The starting design was an antibody Fv directed at an IPT/TIG domain-containing protein from Microthrixaceae. All structures were modeled, so every effect on binding is a prediction rather than a measurement.

Target sequence: MLLSNVPSSVLHQADHRHGSSDLAPIGQAAPQSRHGSFRVVLGDGFARDTVVVRYGGVELARRCGVSTRPDGNAGVIVAEVPVGAADHHLTIEVVGRLMSGSMQLSPPTAGEVTVKANLDRLNLHLTLV

Starting design: VH: QVQLQESGPGLVKPSETLSLTCTVSGFSISRFGWHWVRQAPGKGLEWLGVIYNAGTPYYNTPFTSRLTISVDTSKNQFSLKLSSVTAADTAVYYCARSYKNYFDHWGQGTLVTVSS VL: EIVLTQSPDFQSVTPKEKVTITCRASQSVDDELHWYQQKPDQSPKLLIKHATTLESGIPSRFSGSGSGTDFTLTINSLEAEDAATYYCQQSDGLTYTFGQGTKLEIK

Here is the predicted structure of the unmutated complex.
Amino acid sequence: MLLSNVPSSVLHQADHRHGSSDLAPIGQAAPQSRHGSFRVVLGDGFARDTVVVRYGGVELARRCGVSTRPDGNAGVIVAEVPVGAADHHLTIEVVGRLMSGSMQLSPPTAGEVTVKANLDRLNLHLTLV
Amino acid sequence: QVQLQESGPGLVKPSETLSLTCTVSGFSISRFGWHWVRQAPGKGLEWLGVIYNAGTPYYNTPFTSRLTISVDTSKNQFSLKLSSVTAADTAVYYCARSYKNYFDHWGQGTLVTVSS
Amino acid sequence: EIVLTQSPDFQSVTPKEKVTITCRASQSVDDELHWYQQKPDQSPKLLIKHATTLESGIPSRFSGSGSGTDFTLTINSLEAEDAATYYCQQSDGLTYTFGQGTKLEIK
Repeated sequence: MLLSNVPSSVLHQADHRHGSSDLAPIGQAAPQSRHGSFRVVLGDGFARDTVVVRYGGVELARRCGVSTRPDGNAGVIVAEVPVGAADHHLTIEVVGRLMSGSMQLSPPTAGEVTVKANLDRLNLHLTLV
Repeated sequence: QVQLQESGPGLVKPSETLSLTCTVSGFSISRFGWHWVRQAPGKGLEWLGVIYNAGTPYYNTPFTSRLTISVDTSKNQFSLKLSSVTAADTAVYYCARSYKNYFDHWGQGTLVTVSS
Repeated sequence: EIVLTQSPDFQSVTPKEKVTITCRASQSVDDELHWYQQKPDQSPKLLIKHATTLESGIPSRFSGSGSGTDFTLTINSLEAEDAATYYCQQSDGLTYTFGQGTKLEIK
């Protein structure tokens, strides 16, 4: 797997503030690109948590200090589908609680899949939106 | 490339339902967020709601009782229905696509007038 | 609900001047704040995404700054074609909002 060595238009890599990128120079001759993205909406139950997003064993994003606000939102993480993911599982981890939730999702082709993550006392729940 | 086009009646009577369709060409609507935004004459942009590809709509709070957004993937379209309209609902209605949390494509907009 | 308040509502500006437009969120939206330009009878056009990232094809005289609750759009040397209404938009969640708009005119 050569994920860490994939530069390019995938890589308006962003600044750490998640500068989006218009990533995909898409050779549309190609199959729908593996440069789709996951949009993870963090909902209820977070209180100064560290949240990690993985796909196929690859860490895509990490956000510290995640707290759910009075409106029920705790932020949004946009993460690009990595090249060479080992499998098709999207995993959200809440590190300090030793909790995670996982969902099998085919990689979005040239598009975006939105998933909502809600944390209760026992589980991290993922819902496809 | 990707184009969005609003269609529907330009005149709707008070108390009736405003119904618009956005036809997407150049790309499948099975992914992304699909939004409706309106703009009353001389006023600012007002976000109405979104539907994601799993079919779950989310609405701006004032519209939760009157607004329905739906998608028809076989026709590559998504639609807006706004019930019980009044003159205050007169506006240009835009459909738009979101990608990575910002709107990357907009329709041309269509004026809908609510009048007797 | 996240309310975005822009300032000023209206500004008449001489070409070549620096223009600053602000957007204040009622609660933190991190960097999920985007700026659009709308000219009369046209659809909105993306200028700045994620608070600071200039959209491809947008002139470098436009820039964005801020995070959390306070955001600024700057036009460093105003051009005549920049006369338009400018909107901020937040996306920190499943629902979005726009600011009320800032209209710029050239005088």

Residues were numbered sequentially along each chain. Heavy F27, R31, F32 and Y99 lay against the target stretch from P108 to V113, while heavy Y52, A54 and Y58 gathered around target V129. Heavy K100 formed a salt bridge with target E80. Target R39 made hydrogen bonds with heavy Y52, heavy N101 and the backbone of light G93. Light Q27 and D92 engaged the target loop bearing R69 and D71, and light L94 rested against target V41 and K116.

Each variant was made from, and compared with, the best design at that point, called the parent sequence.

## Variant 1: heavy Y58W

Heavy Y58W, in CDR-H2, gave a much poorer predicted binder and was discarded. The tyrosine had rested against target V129, whereas the tryptophan variant could not be placed reliably on the target. The larger ring may have been too bulky for this contact.

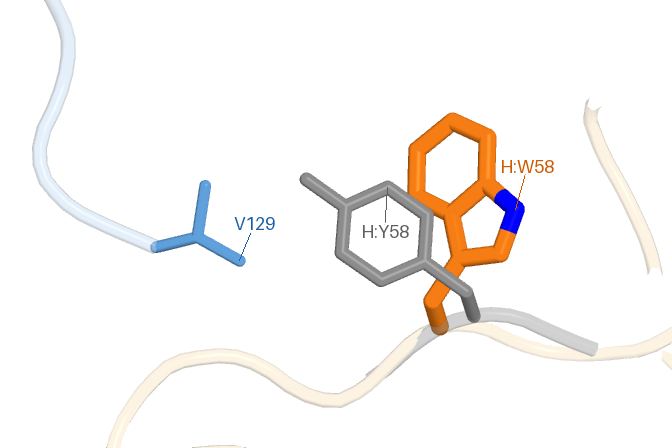
Heavy Y58W is overlaid on the parent pose near target V129, with the old side chain gray, the new one orange and the target blue. Dashes in these pictures mark polar contacts in a single prediction; the text follows the consensus of the predictions, so the two can differ.

## Variant 2: heavy Y99H

The CDR-H3 mutation heavy Y99H caused a large predicted loss and was not kept. Tyrosine had lain against target G111 and E112, and with histidine no dependable complex emerged. A smaller, more polar ring probably covered that surface less well.

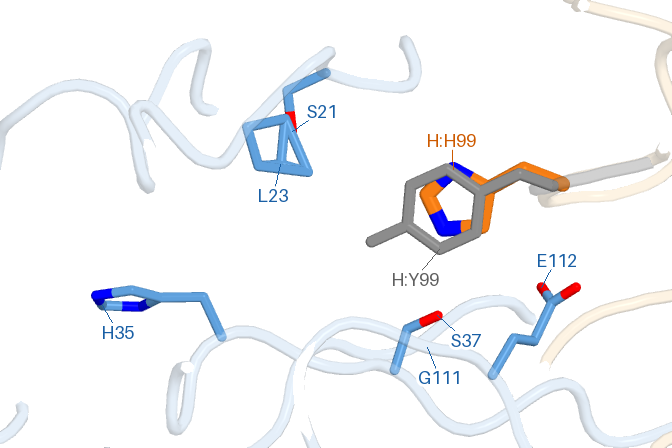
Heavy Y99H is overlaid on the parent pose near target S37, G111 and E112.

## Variant 3: heavy Y99N

With heavy Y99N, predicted binding fell sharply, so tyrosine stayed. Asparagine offered no ring to lay over target G111 and E112, and the binding mode became uncertain. Together with histidine, this suggested a need for a broad, mostly nonpolar side chain.

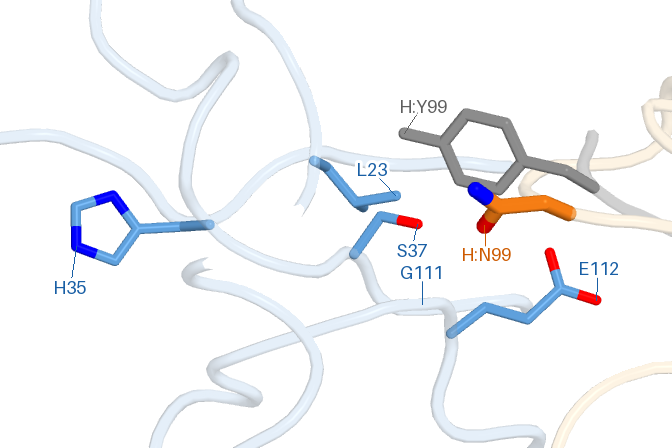
Heavy Y99N is shown with target H35, S37, G111 and E112.

## Variant 4: heavy K100V

Heavy K100V, in CDR-H3, was rejected as a far poorer predicted binder. Lysine had contacted target V78, paired with target E80 and made a backbone hydrogen bond to target E112. The variant had no trustworthy pose, plausibly because valine lacks both the reach and the charge for the salt bridge.

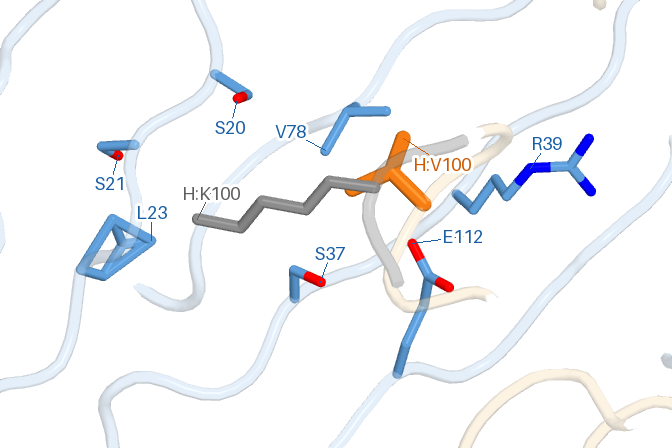
Heavy K100V is overlaid on the parent pose near target R39, V78 and E112.

## Variant 5: light Y96L

A large predicted loss followed light Y96L in CDR-L3, and the parent sequence stood. Tyrosine had only grazed target R39, yet leucine left the placement of the Fv in doubt. So slight a contact did not explain the loss; the ring may have supported neighboring loops.

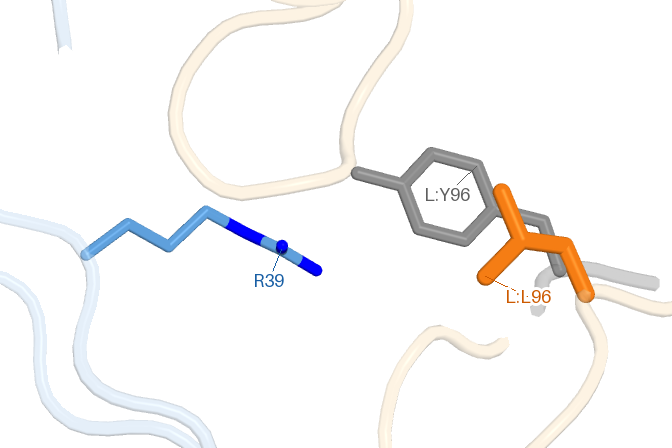
Light Y96L is overlaid on the parent pose beside target R39.

## Variant 6: heavy N101D

Heavy N101D, in CDR-H3, produced a much poorer predicted binder and was dropped. Asparagine had touched and hydrogen-bonded to target R39. Although aspartate can pair with arginine, no convincing complex was obtained. Burying a negative charge here may have cost more than such pairing returned.

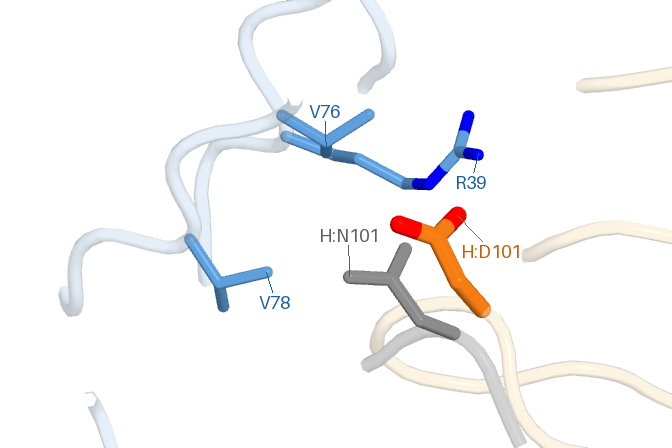
Heavy N101D is overlaid on the parent pose near target R39, V76 and V78.

## Variant 7: light K49S

The framework mutation light K49S brought a large predicted loss and was set aside. Lysine had made no consistent contact with the target, and the serine variant lacked a reliable pose. The contacts offered no explanation, though an indirect effect on loop shape or local charge was possible.

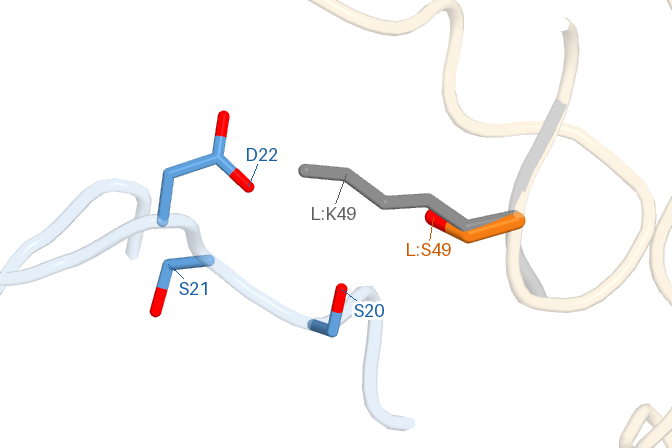
Light K49S is overlaid on the parent pose with target S20, S21 and D22.

## Variant 8: light E32N

Light E32N, in CDR-L1, gave a far better predicted binder and became the parent sequence. Glutamate had scarcely contacted target V76, whereas asparagine hydrogen-bonded to its backbone. The pose shifted: light D30 met target R63, and light D92 gained a salt bridge with target R63 and contact with target G75. A shorter, neutral amide, able to donate as well as accept hydrogen bonds, probably suited this strand better than a carboxylate.

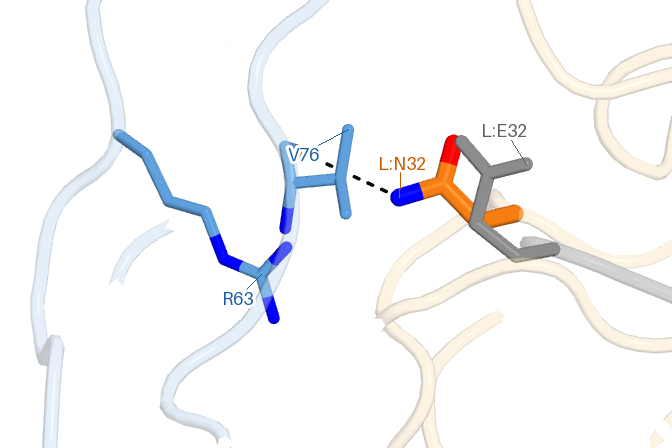
Light E32N is shown with target R63 and V76.

## Variant 9: light D30Y

Light D30Y, also in CDR-L1, led to a predicted loss and was not carried forward. Tyrosine lay against target R63 as aspartate had, but the salt bridge between light D92 and that arginine disappeared. The cost may have come from disturbing this neighboring pair.

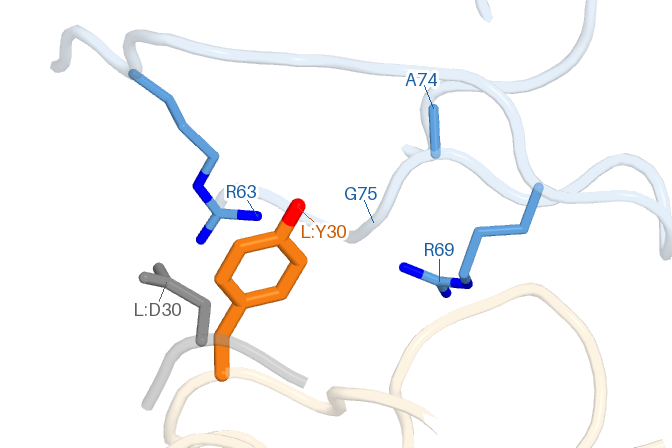
Light D30Y is shown with target R63, R69, A74 and G75.

## Variant 10: heavy N101G

Heavy N101G yielded a predicted gain and entered the parent sequence. Asparagine's hydrogen bond to target R39 gave way to marginal contact from glycine, and the Fv moved. Light D30 exchanged simple packing against target R63 for a salt bridge, while hydrogen bonds from heavy Y52 to target R39 and from light N32 to target V76 were lost. Removing the side chain, unlike charging it, may have allowed a better overall fit.

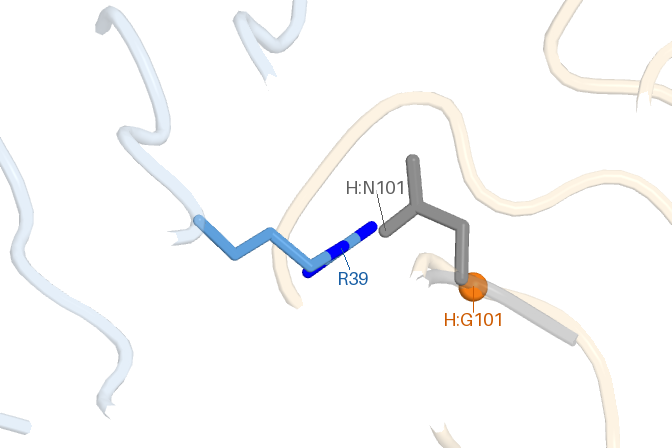
Heavy N101G is shown beside target R39, with the earlier binder overlaid on the new pose.

## Variant 11: light D30F

Predicted binding was essentially unchanged by light D30F, so aspartate was retained. In a shifted pose, phenylalanine leaned against target R63 in place of the salt bridge, perhaps compensating for it. Because tyrosine had been tested in a different parent sequence, the two results did not isolate an effect of its hydroxyl.

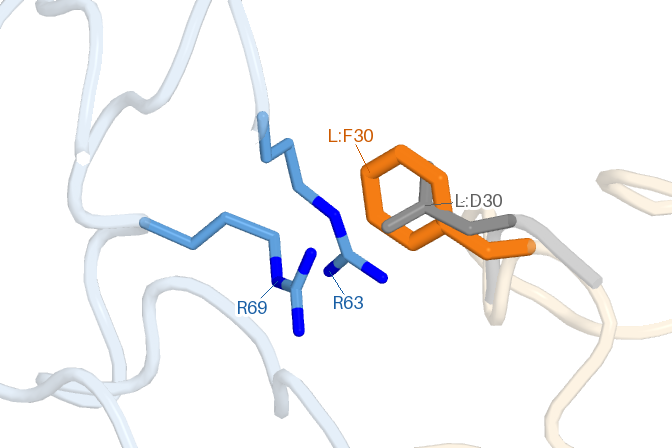
Light D30F is shown with target R63 and R69.

## Variant 12: light L94W

Light L94W, in CDR-L3, made the Fv a far poorer predicted binder and was discarded. Leucine had nestled against target V41 and K116, but with tryptophan no credible arrangement was found. The space there probably fitted a medium aliphatic side chain better than a large, rigid ring.

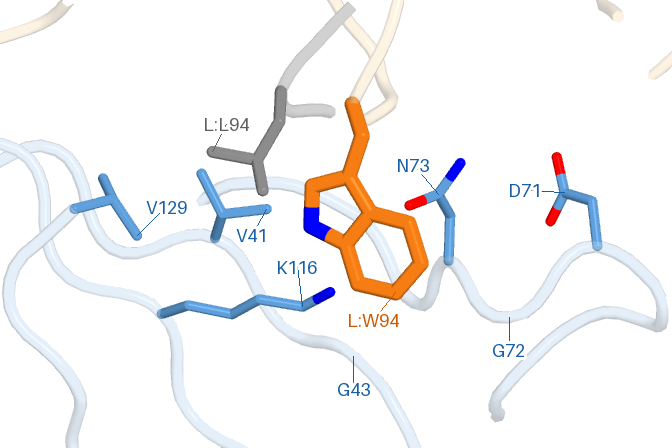
Light L94W is overlaid on the parent pose near target V41, N73 and K116.

## Variant 13: light S91G

The CDR-L3 mutation light S91G gave a better predicted binder and was adopted into the parent sequence. Both residues hydrogen-bonded to target R39 through the backbone, and elsewhere heavy K100 lost packing against target E80 while keeping its salt bridge. These contacts did not account for the gain. Glycine may have relieved crowding or loop strain.

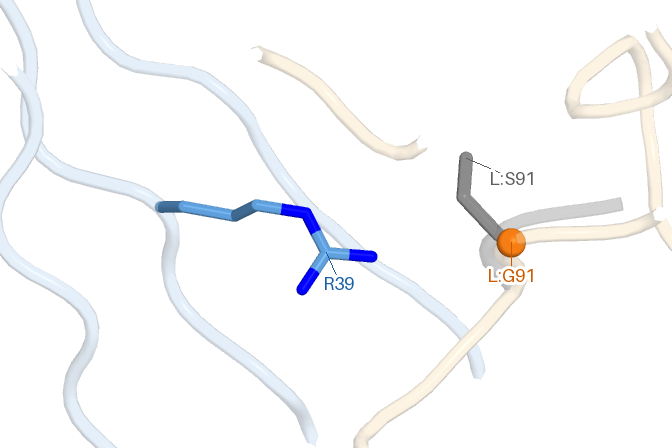
Light S91G is shown with target R39.

## Variant 14: light L94G

Light L94G resulted in a large predicted loss, and leucine stayed. Glycine left no side chain to meet target V41 and K116, and the complex could not be modeled with confidence. With the tryptophan result, this suggested a space that needed filling but tolerated little extra bulk.

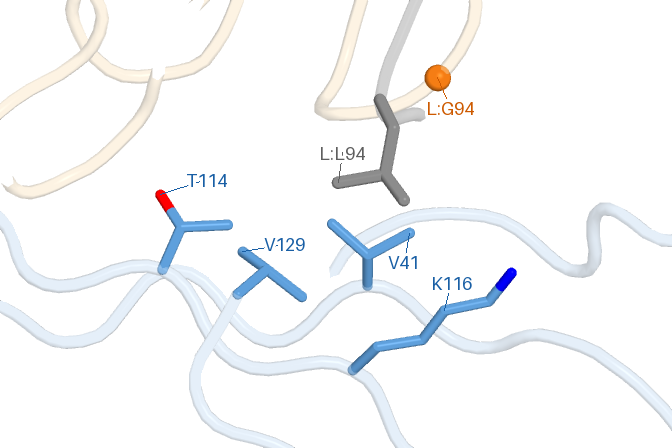
Light L94G is overlaid on the parent pose near target V41, T114 and K116.

## Variant 15: heavy Y99F

Heavy Y99F was about neutral for predicted binding, and the parent sequence was kept. Phenylalanine rested against target E112 just as tyrosine had. Given the losses with histidine and asparagine, the six-membered aromatic ring appeared to matter and the hydroxyl to be dispensable.

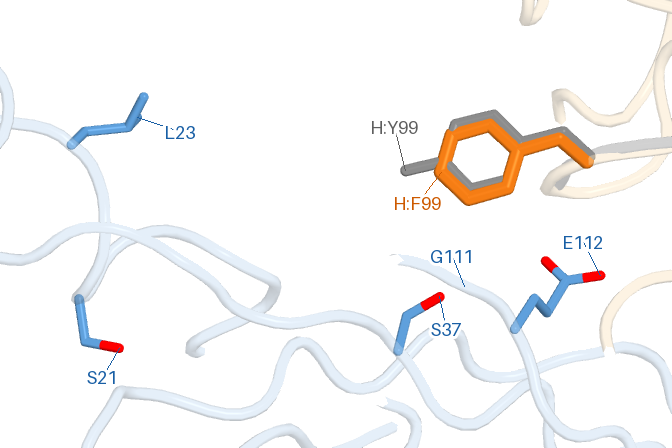
Heavy Y99F is shown with target S37, G111 and E112.

## Final design and target preferences

The best design combined light E32N, heavy N101G and light S91G. It was a far better predicted binder than the starting design, with a confidently modeled interface.

Final design: VH: QVQLQESGPGLVKPSETLSLTCTVSGFSISRFGWHWVRQAPGKGLEWLGVIYNAGTPYYNTPFTSRLTISVDTSKNQFSLKLSSVTAADTAVYYCARSYKGYFDHWGQGTLVTVSS VL: EIVLTQSPDFQSVTPKEKVTITCRASQSVDDNLHWYQQKPDQSPKLLIKHATTLESGIPSRFSGSGSGTDFTLTINSLEAEDAATYYCQQGDGLTYTFGQGTKLEIK

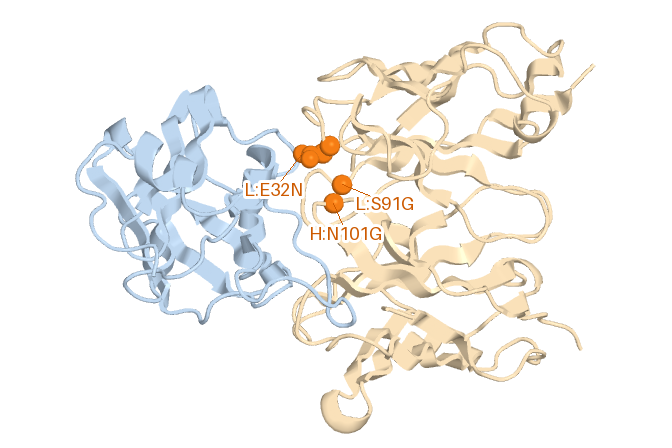
The final complex is shown with the target pale blue, the binder pale orange and the side chains that differ from the start as orange spheres.

In the final model, heavy F27, R31 and F32 covered target A110 to V113, and heavy Y52, N53 and Y58 surrounded target V129. The backbones of light G91 and G93 held target R39, while light D30 and D92 paired with target R63 and R69, respectively. Many of these positions were never varied, so their preferences remained untested.

Among those tested, the predictions favored tyrosine or phenylalanine at heavy 99 against target E112, lysine at heavy 100 opposite target E80, and leucine at light 94 against target V41 and K116. Near target R39 they favored glycine at heavy 101 and light 91. Neutral asparagine was preferred to glutamate at light 32, although its hydrogen bond did not persist in the final design. Light 30 accommodated aspartate or phenylalanine beside target R63, while tyrosine was a predicted loss in an earlier parent sequence.

The predictions disfavored tryptophan at heavy 58 or light 94, removal of the light 94 side chain, smaller polar residues at heavy 99, valine at heavy 100 and aspartate at heavy 101. They also favored keeping light K49 and Y96, even though these made little or no direct contact with the target.